Designing a minibinder against a fatty acid synthase-like protein

A tryptophan, with its broad ring and hydrogen-bonding nitrogen, sits on a helix at this site, near a strand and several loops. The target is a fatty acid synthase-like protein from Wasmannia auropunctata, possibly just one domain of it, and the binder has 64 residues. Every structure and outcome here is computed, and none is measured in an assay.

Target sequence: LDNHILAYRRYYCHKDKSYIILGGLGGFGLELTDWLIFRGARNVVLISRTGIKNGYQRMKVQLWKSYGVNVLIIKDIDVANIQDCEYLLRTAEKEGPVDAIFNLGVVLKDSVLKNQTAETFAESF

Starting binder: MTLDEYIEIQRRKAKELGAELFVMTRSEFAEVVGDESFASDSEVLIFVAEFPEDEKPELFRKLN

In silico complex, binder last:
Amino acid sequence: LDNHILAYRRYYCHKDKSYIILGGLGGFGLELTDWLIFRGARNVVLISRTGIKNGYQRMKVQLWKSYGVNVLIIKDIDVANIQDCEYLLRTAEKEGPVDAIFNLGVVLKDSVLKNQTAETFAESF
Amino acid sequence: MTLDEYIEIQRRKAKELGAELFVMTRSEFAEVVGDESFASDSEVLIFVAEFPEDEKPELFRKLN
């Protein structure tokens, strides 16, 4: 396969590997998780600050479980903390080797995105 | 801390965990995965740490 065909065929997932999604119960996170499962993922670990908090999230998780997908939800992981990252990886590895971590919760605060400068970014922190 | 400094910190952490870090926009992600429904005008960044012990094709290598 040439590189264009590989890019067109897209990512595929292994049913015996684990996929970790930070912000996995957010709107984008739910769509990405759907896509990963469509591409073959059967072990997903969703990181959320609150856990399931509405009916839509509950419906999606229940639907995935009905497909036989192992869905694990973990609260309060701080990815700035290396020990939390190691705990997360160790926990996910119980279901299978971790293939990828998707961090969807990286939001550069406020108008930094509009101005796109290091000075504006620094002021936001 | 600048965005570049933040990215470098995340890249070093990914390396310590045995992963390669890819950073992209929603639109770049949509292009890589071939699904335009993921695209967005938002400039929010997506960070993906991919563990290379797998024999699967690397999904995000084109962005590096």

Each design makes substitutions in the best binder so far, called the reference, which is initially the starting binder.

Is the K13I, F47L variant expected to keep, gain or lose binding? Result: likely to gain a great deal. In the binder's first helix, K13 hydrogen-bonds to the backbone of target V79, whereas I13 nestles against target A80, I82 and C85, a patch suited to a nonpolar side chain. On the binder's strand, L47 keeps the backbone bond to target N103 and the contact with V106. The binder shifts, and its Y6, I9 and Q10 gain contacts. Both substitutions carry forward in the new reference.

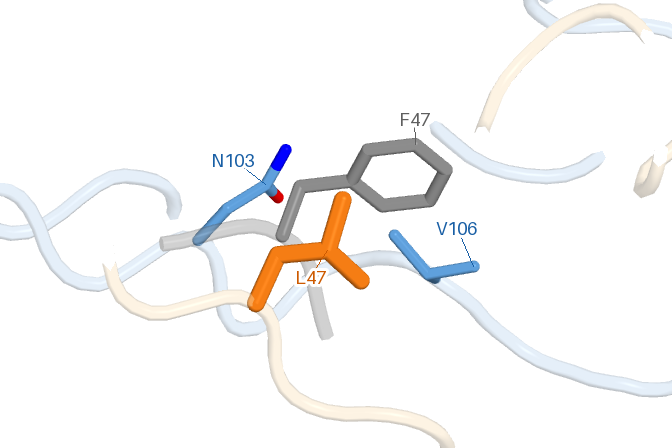
F47L beside target N103 and V106, with the old side chain gray, the new one orange and target residues blue. Dashes in these pictures mark polar contacts in a single prediction; the text follows the consensus of the predictions, so the two can differ.

Does I13N with E43D retain, exceed or fall short of the reference's predicted binding? Result: retains it. N13 trades some nonpolar contact for hydrogen bonds to the backbone of target V79 and A80, while still touching I82. In a binder loop, D43 gains a backbone bond to target L108. These bonds may offset the lost packing. The reference stands.

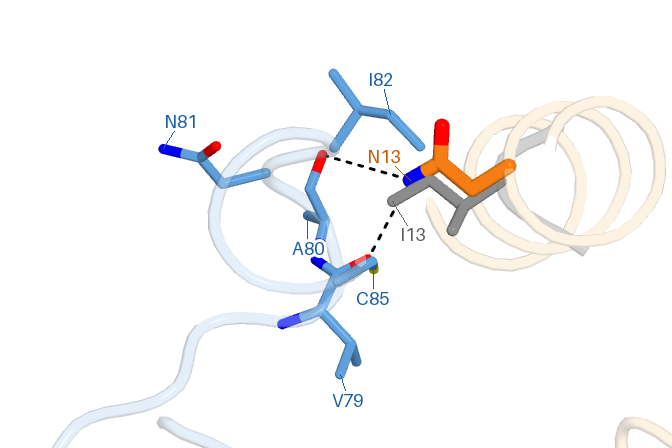
I13N with target V79, A80, I82 and C85.

Would Q10L with F29Y be predicted to bind better or worse? Result: far worse. The variant cannot be placed reliably, so its contacts are unknown. Leucine cannot make the hydrogen bond from binder Q10 to the backbone of target V79. Tyrosine adds a hydroxyl where F29, in the binder's second helix, meets nonpolar target F28, L32 and F102. Either could be responsible.

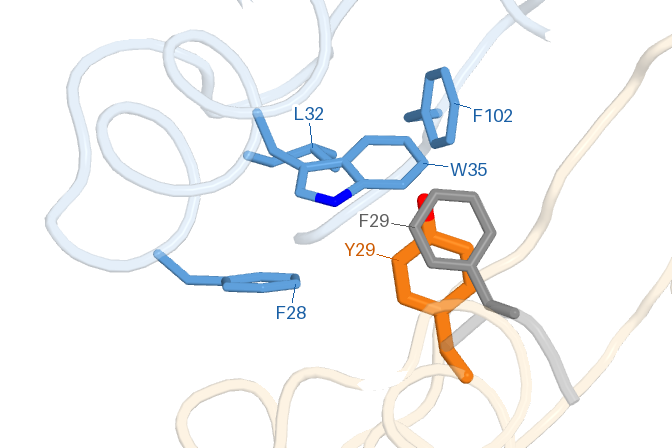
F29Y with target F28, L32, W35 and F102.

What is your estimate: does D35E with E53D strengthen, weaken or preserve binding? Result: strengthens it, by prediction. Both lie in binder loops. D35 only grazes target W35, while the longer E35 lies against it and forms a hydrogen bond. D53 keeps the salt bridge to target K17, though near the like charge of target D99. Extra reach at 35 is a plausible but untested explanation. Both substitutions enter the new reference.

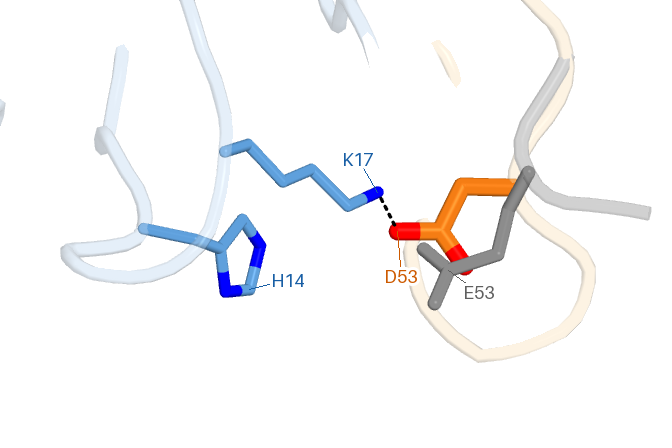
E53D with target H14 and K17.

Does predicted binding survive Y6D with F60L intact? Result: no, it weakens. Y6, in the binder's first helix, hydrogen-bonds to target N103 and covers V106 and L113; the short, charged D6 merely brushes target V107. In the binder's tail, L60 loses the contact with target F102. Either lost ring could matter.

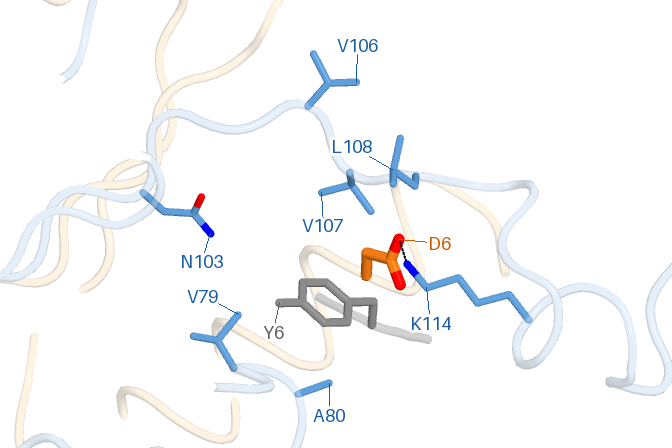
Y6D with target N103, V106 and V107.

Should we expect V44S with E50Q to keep, gain or lose binding? Result: likely to keep it. Binder loop position 44 only skims the target with either side chain. On the binder's strand, Q50 removes a negative charge near target D99 and hydrogen-bonds to it, yet brings no clear benefit. The reference is unchanged.

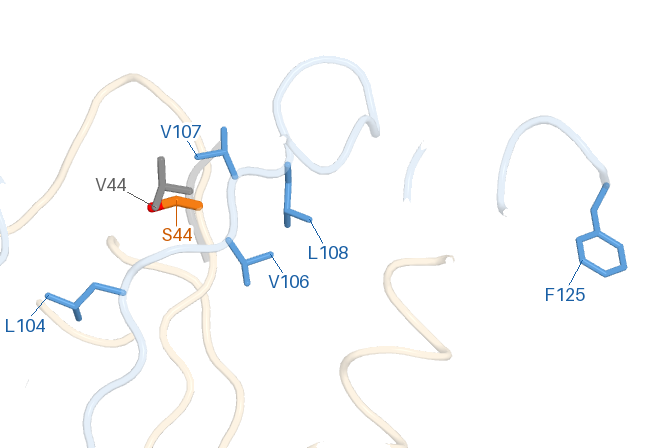
V44S with target L104, V106, V107 and L108.

Does I13A with I46L retain, exceed or fall short of the reference's computed binding? Result: falls short. Alanine seems too small for the patch that binder I13 covers, and only grazes target I82. On the binder's strand, L46 keeps the contacts with target F28 and L104, so suspicion falls on position 13.

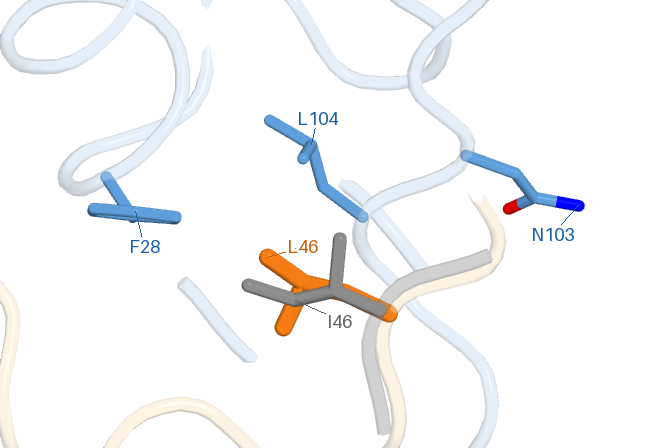
I46L with target F28, N103 and L104.

Would E50Q with P57K be expected to bind better or worse? Result: neither; about the same. Binder Q50 again hydrogen-bonds to target D99, and loop position 57 has no lasting contact before or after. The salt bridge from binder D53 to target K17 disappears, suggesting it is dispensable. We keep the reference.

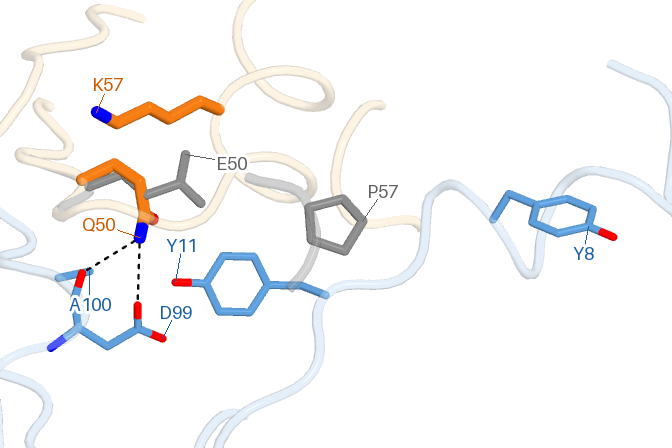
E50Q and P57K with target Y8, Y11, D99 and A100.

Does E31P with E43K strengthen, weaken or preserve modelled binding? Result: weakens it greatly. Binder E31 only brushes target R9, and P31 loses even that, but proline may also disrupt the second helix. The binder docks differently, with position 43 leaving target L108 for D99, whose charge could attract lysine. The two effects cannot be separated.

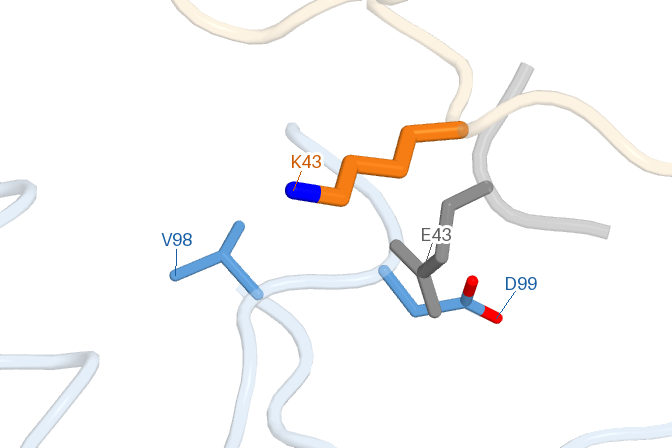
E43K with target V98 and D99, the reference binder overlaid on the variant's pose.

Does computed binding survive V44S with K62S? Result: yes, intact. Binder position 44 remains marginal, and tail position 62 holds no contact either way. The hydrogen bond from binder E35 to target W35 drops out, which cautions against crediting that bond alone for the earlier gain. The reference stays.

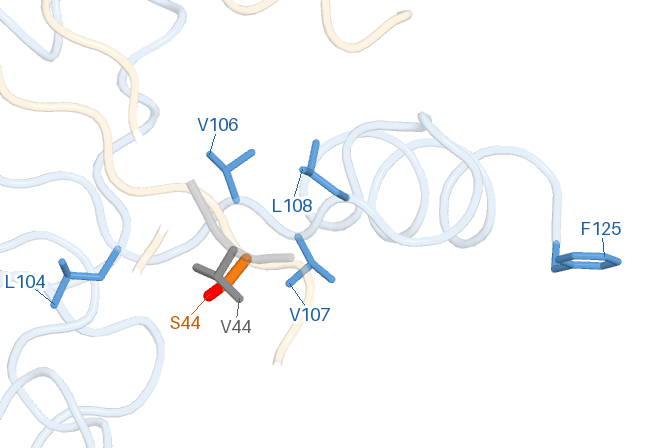
V44S with target L104, V106, V107 and L108.

Is I9F with V32Y expected to keep, gain or lose binding? Result: likely to lose some. In the binder's first helix, F9 touches target A80 just as I9 does. In the second, V32 skims target R9, and Y32 adds only glancing contact with target L6 and R10. The binder shifts, and its L59 and F60 lose their contacts, perhaps an indirect cost of the added bulk.

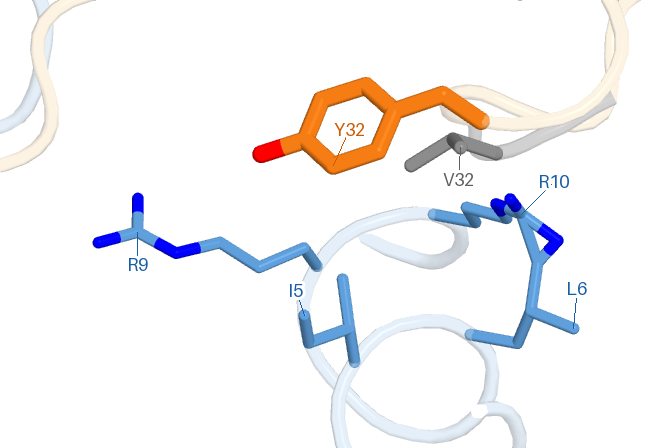
V32Y with target I5, L6, R9 and R10.

Does Y6F with E43D retain, exceed or fall short of the reference's predicted binding? Result: retains it. Binder F6 gives up the hydrogen bond to target N103 but rests against V79 and V106. Binder D43 again adds a backbone bond to target L108. Set beside Y6D, this suggests the ring matters more than the hydroxyl. The reference holds.

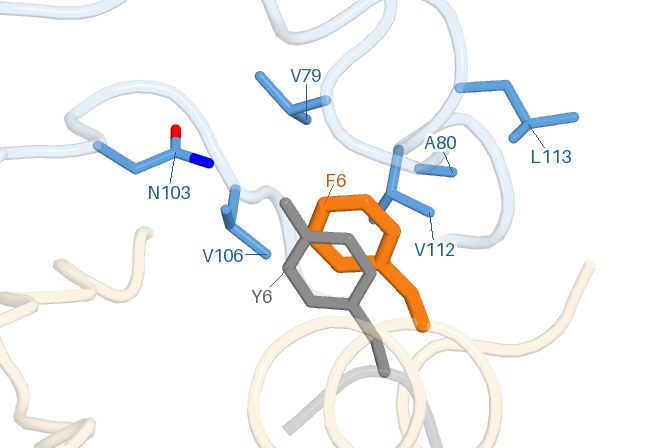
Y6F with target V79, N103, V106 and L113.

Would F38K with L59D be predicted to bind better or worse? Result: far worse. Binder loop residue F38 sits against target F28, L32 and W35, and tail residue L59 against target Y11. Neither charged replacement keeps hold, the binder shifts, and its E35 leaves target W35. Charge probably suits these largely nonpolar surfaces poorly.

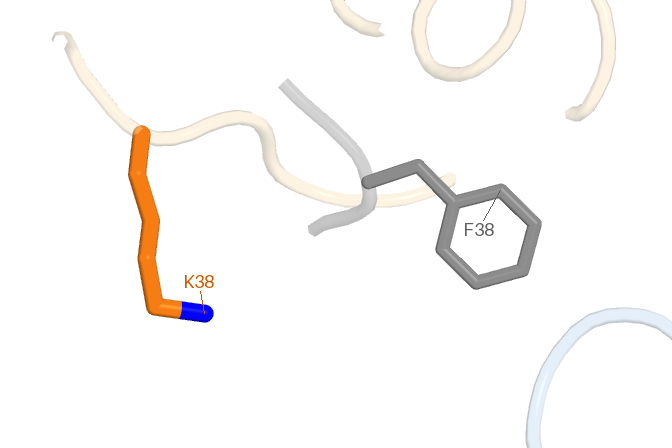
F38K, the reference binder overlaid on the variant's pose, with no target residue near enough to draw.

Do you estimate that Q10M with I13K strengthens, weakens or preserves binding? Result: weakens it, by prediction. Binder M10 touches target V79 and A80 but loses the hydrogen bond to the V79 backbone. Binder K13 bonds to the backbone of target A80 while abandoning I82 and C85. The nonpolar patch is less well covered, though either substitution may contribute.

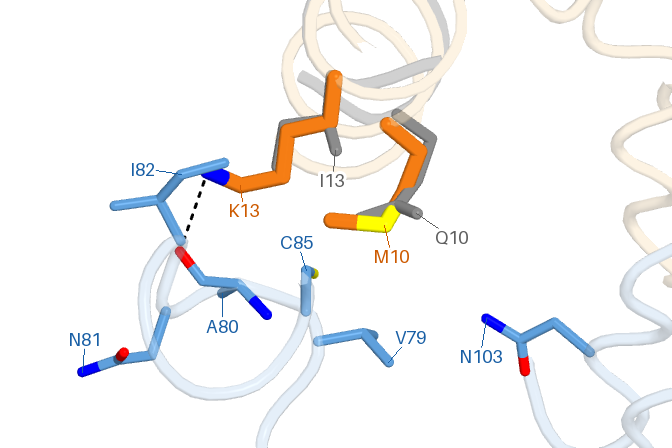
I13K and Q10M with target V79, A80, I82 and C85.

Does predicted binding survive F29Q with L59E intact? Result: no, it weakens sharply. No trustworthy arrangement emerges, so we can reason only from the old contacts. Polar side chains replace binder F29, which meets target F28, L32 and F102, and binder L59, which meets target Y11. Losing either nonpolar contact could be costly.

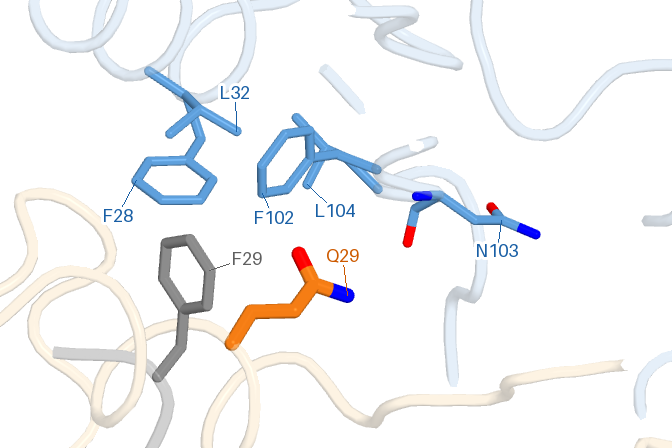
F29Q with target F28, L32 and F102, the variant overlaid on the reference's pose.

Should V44S with L47F be expected to keep, gain or lose binding? Result: likely to keep it. Binder S44 stays peripheral, and F47 preserves the backbone bond to target N103 and the contact with V106. Since restoring phenylalanine shows no clear cost, K13I probably supplies most of the first design's gain. The reference is retained.

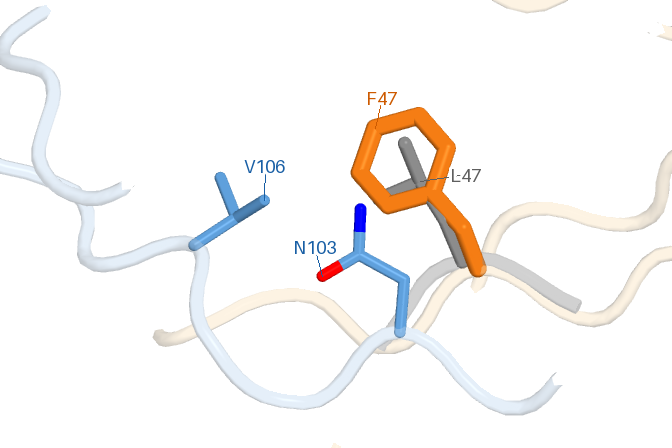
L47F with target N103 and V106.

Does I46L with K62S retain, exceed or fall short of the reference's modelled binding? Result: retains it. Binder L46 still meets target F28 and L104, and position 62 remains uninvolved. This points to I13A as the cause of the loss when it accompanies I46L. The reference again stands.

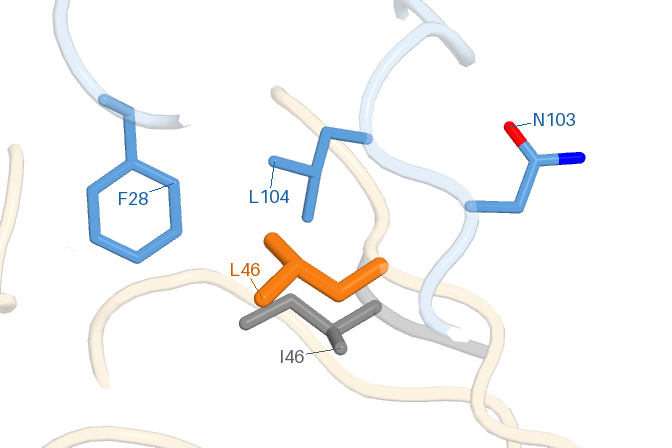
I46L with target F28, N103 and L104.

Would E35V with F38I be expected to bind better or worse? Result: far worse. Binder V35 touches target E31 and W35 but loses the hydrogen bond. Binder I38, though nonpolar, loses the hold on target F28, L32 and W35. Together with F38K, this suggests position 38 needs the reach and flat face of a ring, although neither substitution is tested alone.

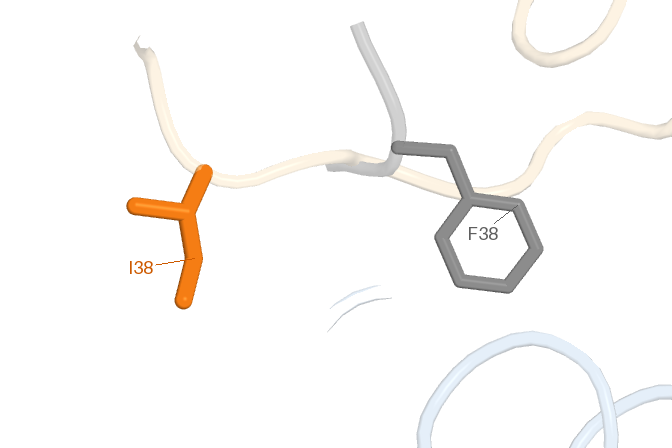
F38I, the reference binder overlaid on the variant's pose, with no target residue near enough to draw.

Does V33F with F51R strengthen, weaken or preserve computed binding? Result: weakens it greatly. In the binder's second helix, F33 extends the contact with target W35 to Y11 and F102. Just past the binder's strand, R51 keeps the backbone bond to target D99 and adds a bond to the V98 backbone, but forfeits F51's packing against target L89, V98, D99 and I101. The binder shifts, perhaps from this loss or from the bulk at 33.

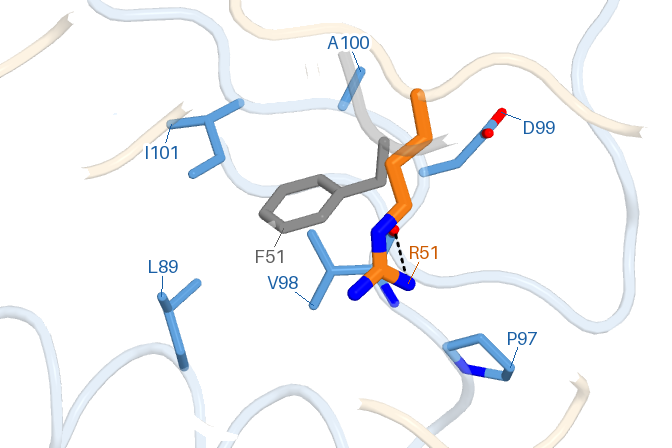
F51R with target L89, V98, D99 and I101.

The best design overall carries K13I, F47L, D35E and E53D. It is predicted to bind far better than the start, with a confidently modelled interface.

Final binder: MTLDEYIEIQRRIAKELGAELFVMTRSEFAEVVGEESFASDSEVLILVAEFPDDEKPELFRKLN

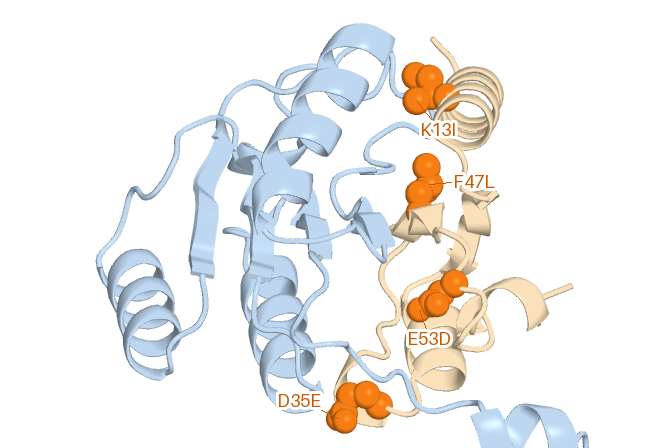
The final complex, target pale blue and binder pale orange, with side chains that differ from the start as orange spheres.

What does this target want? The predictions favor a binder strand whose backbone pairs with target N103, I101 and D99 through positions 47, 49 and 51, with nonpolar side chains at 46 and 47. Around it, they favor phenylalanine at binder 29 and 38 against the target's F28, L32 and W35 surface, phenylalanine at 51 against target L89 and I101, and leucine at 59 against target Y11, though all this rests on paired substitutions.

In the binder's first helix, they favor an aromatic ring at 6, glutamine at 10, and isoleucine at 13 against target A80, I82 and C85, with asparagine tolerated there alongside E43D. Glutamate at binder 35 is favored together with aspartate at 53, while 44, 50, 57 and 62 accept the changes tried. The predictions argue against charges at the nonpolar contacts, alanine or lysine at 13, and, more tentatively, proline or added bulk in the binder's second helix.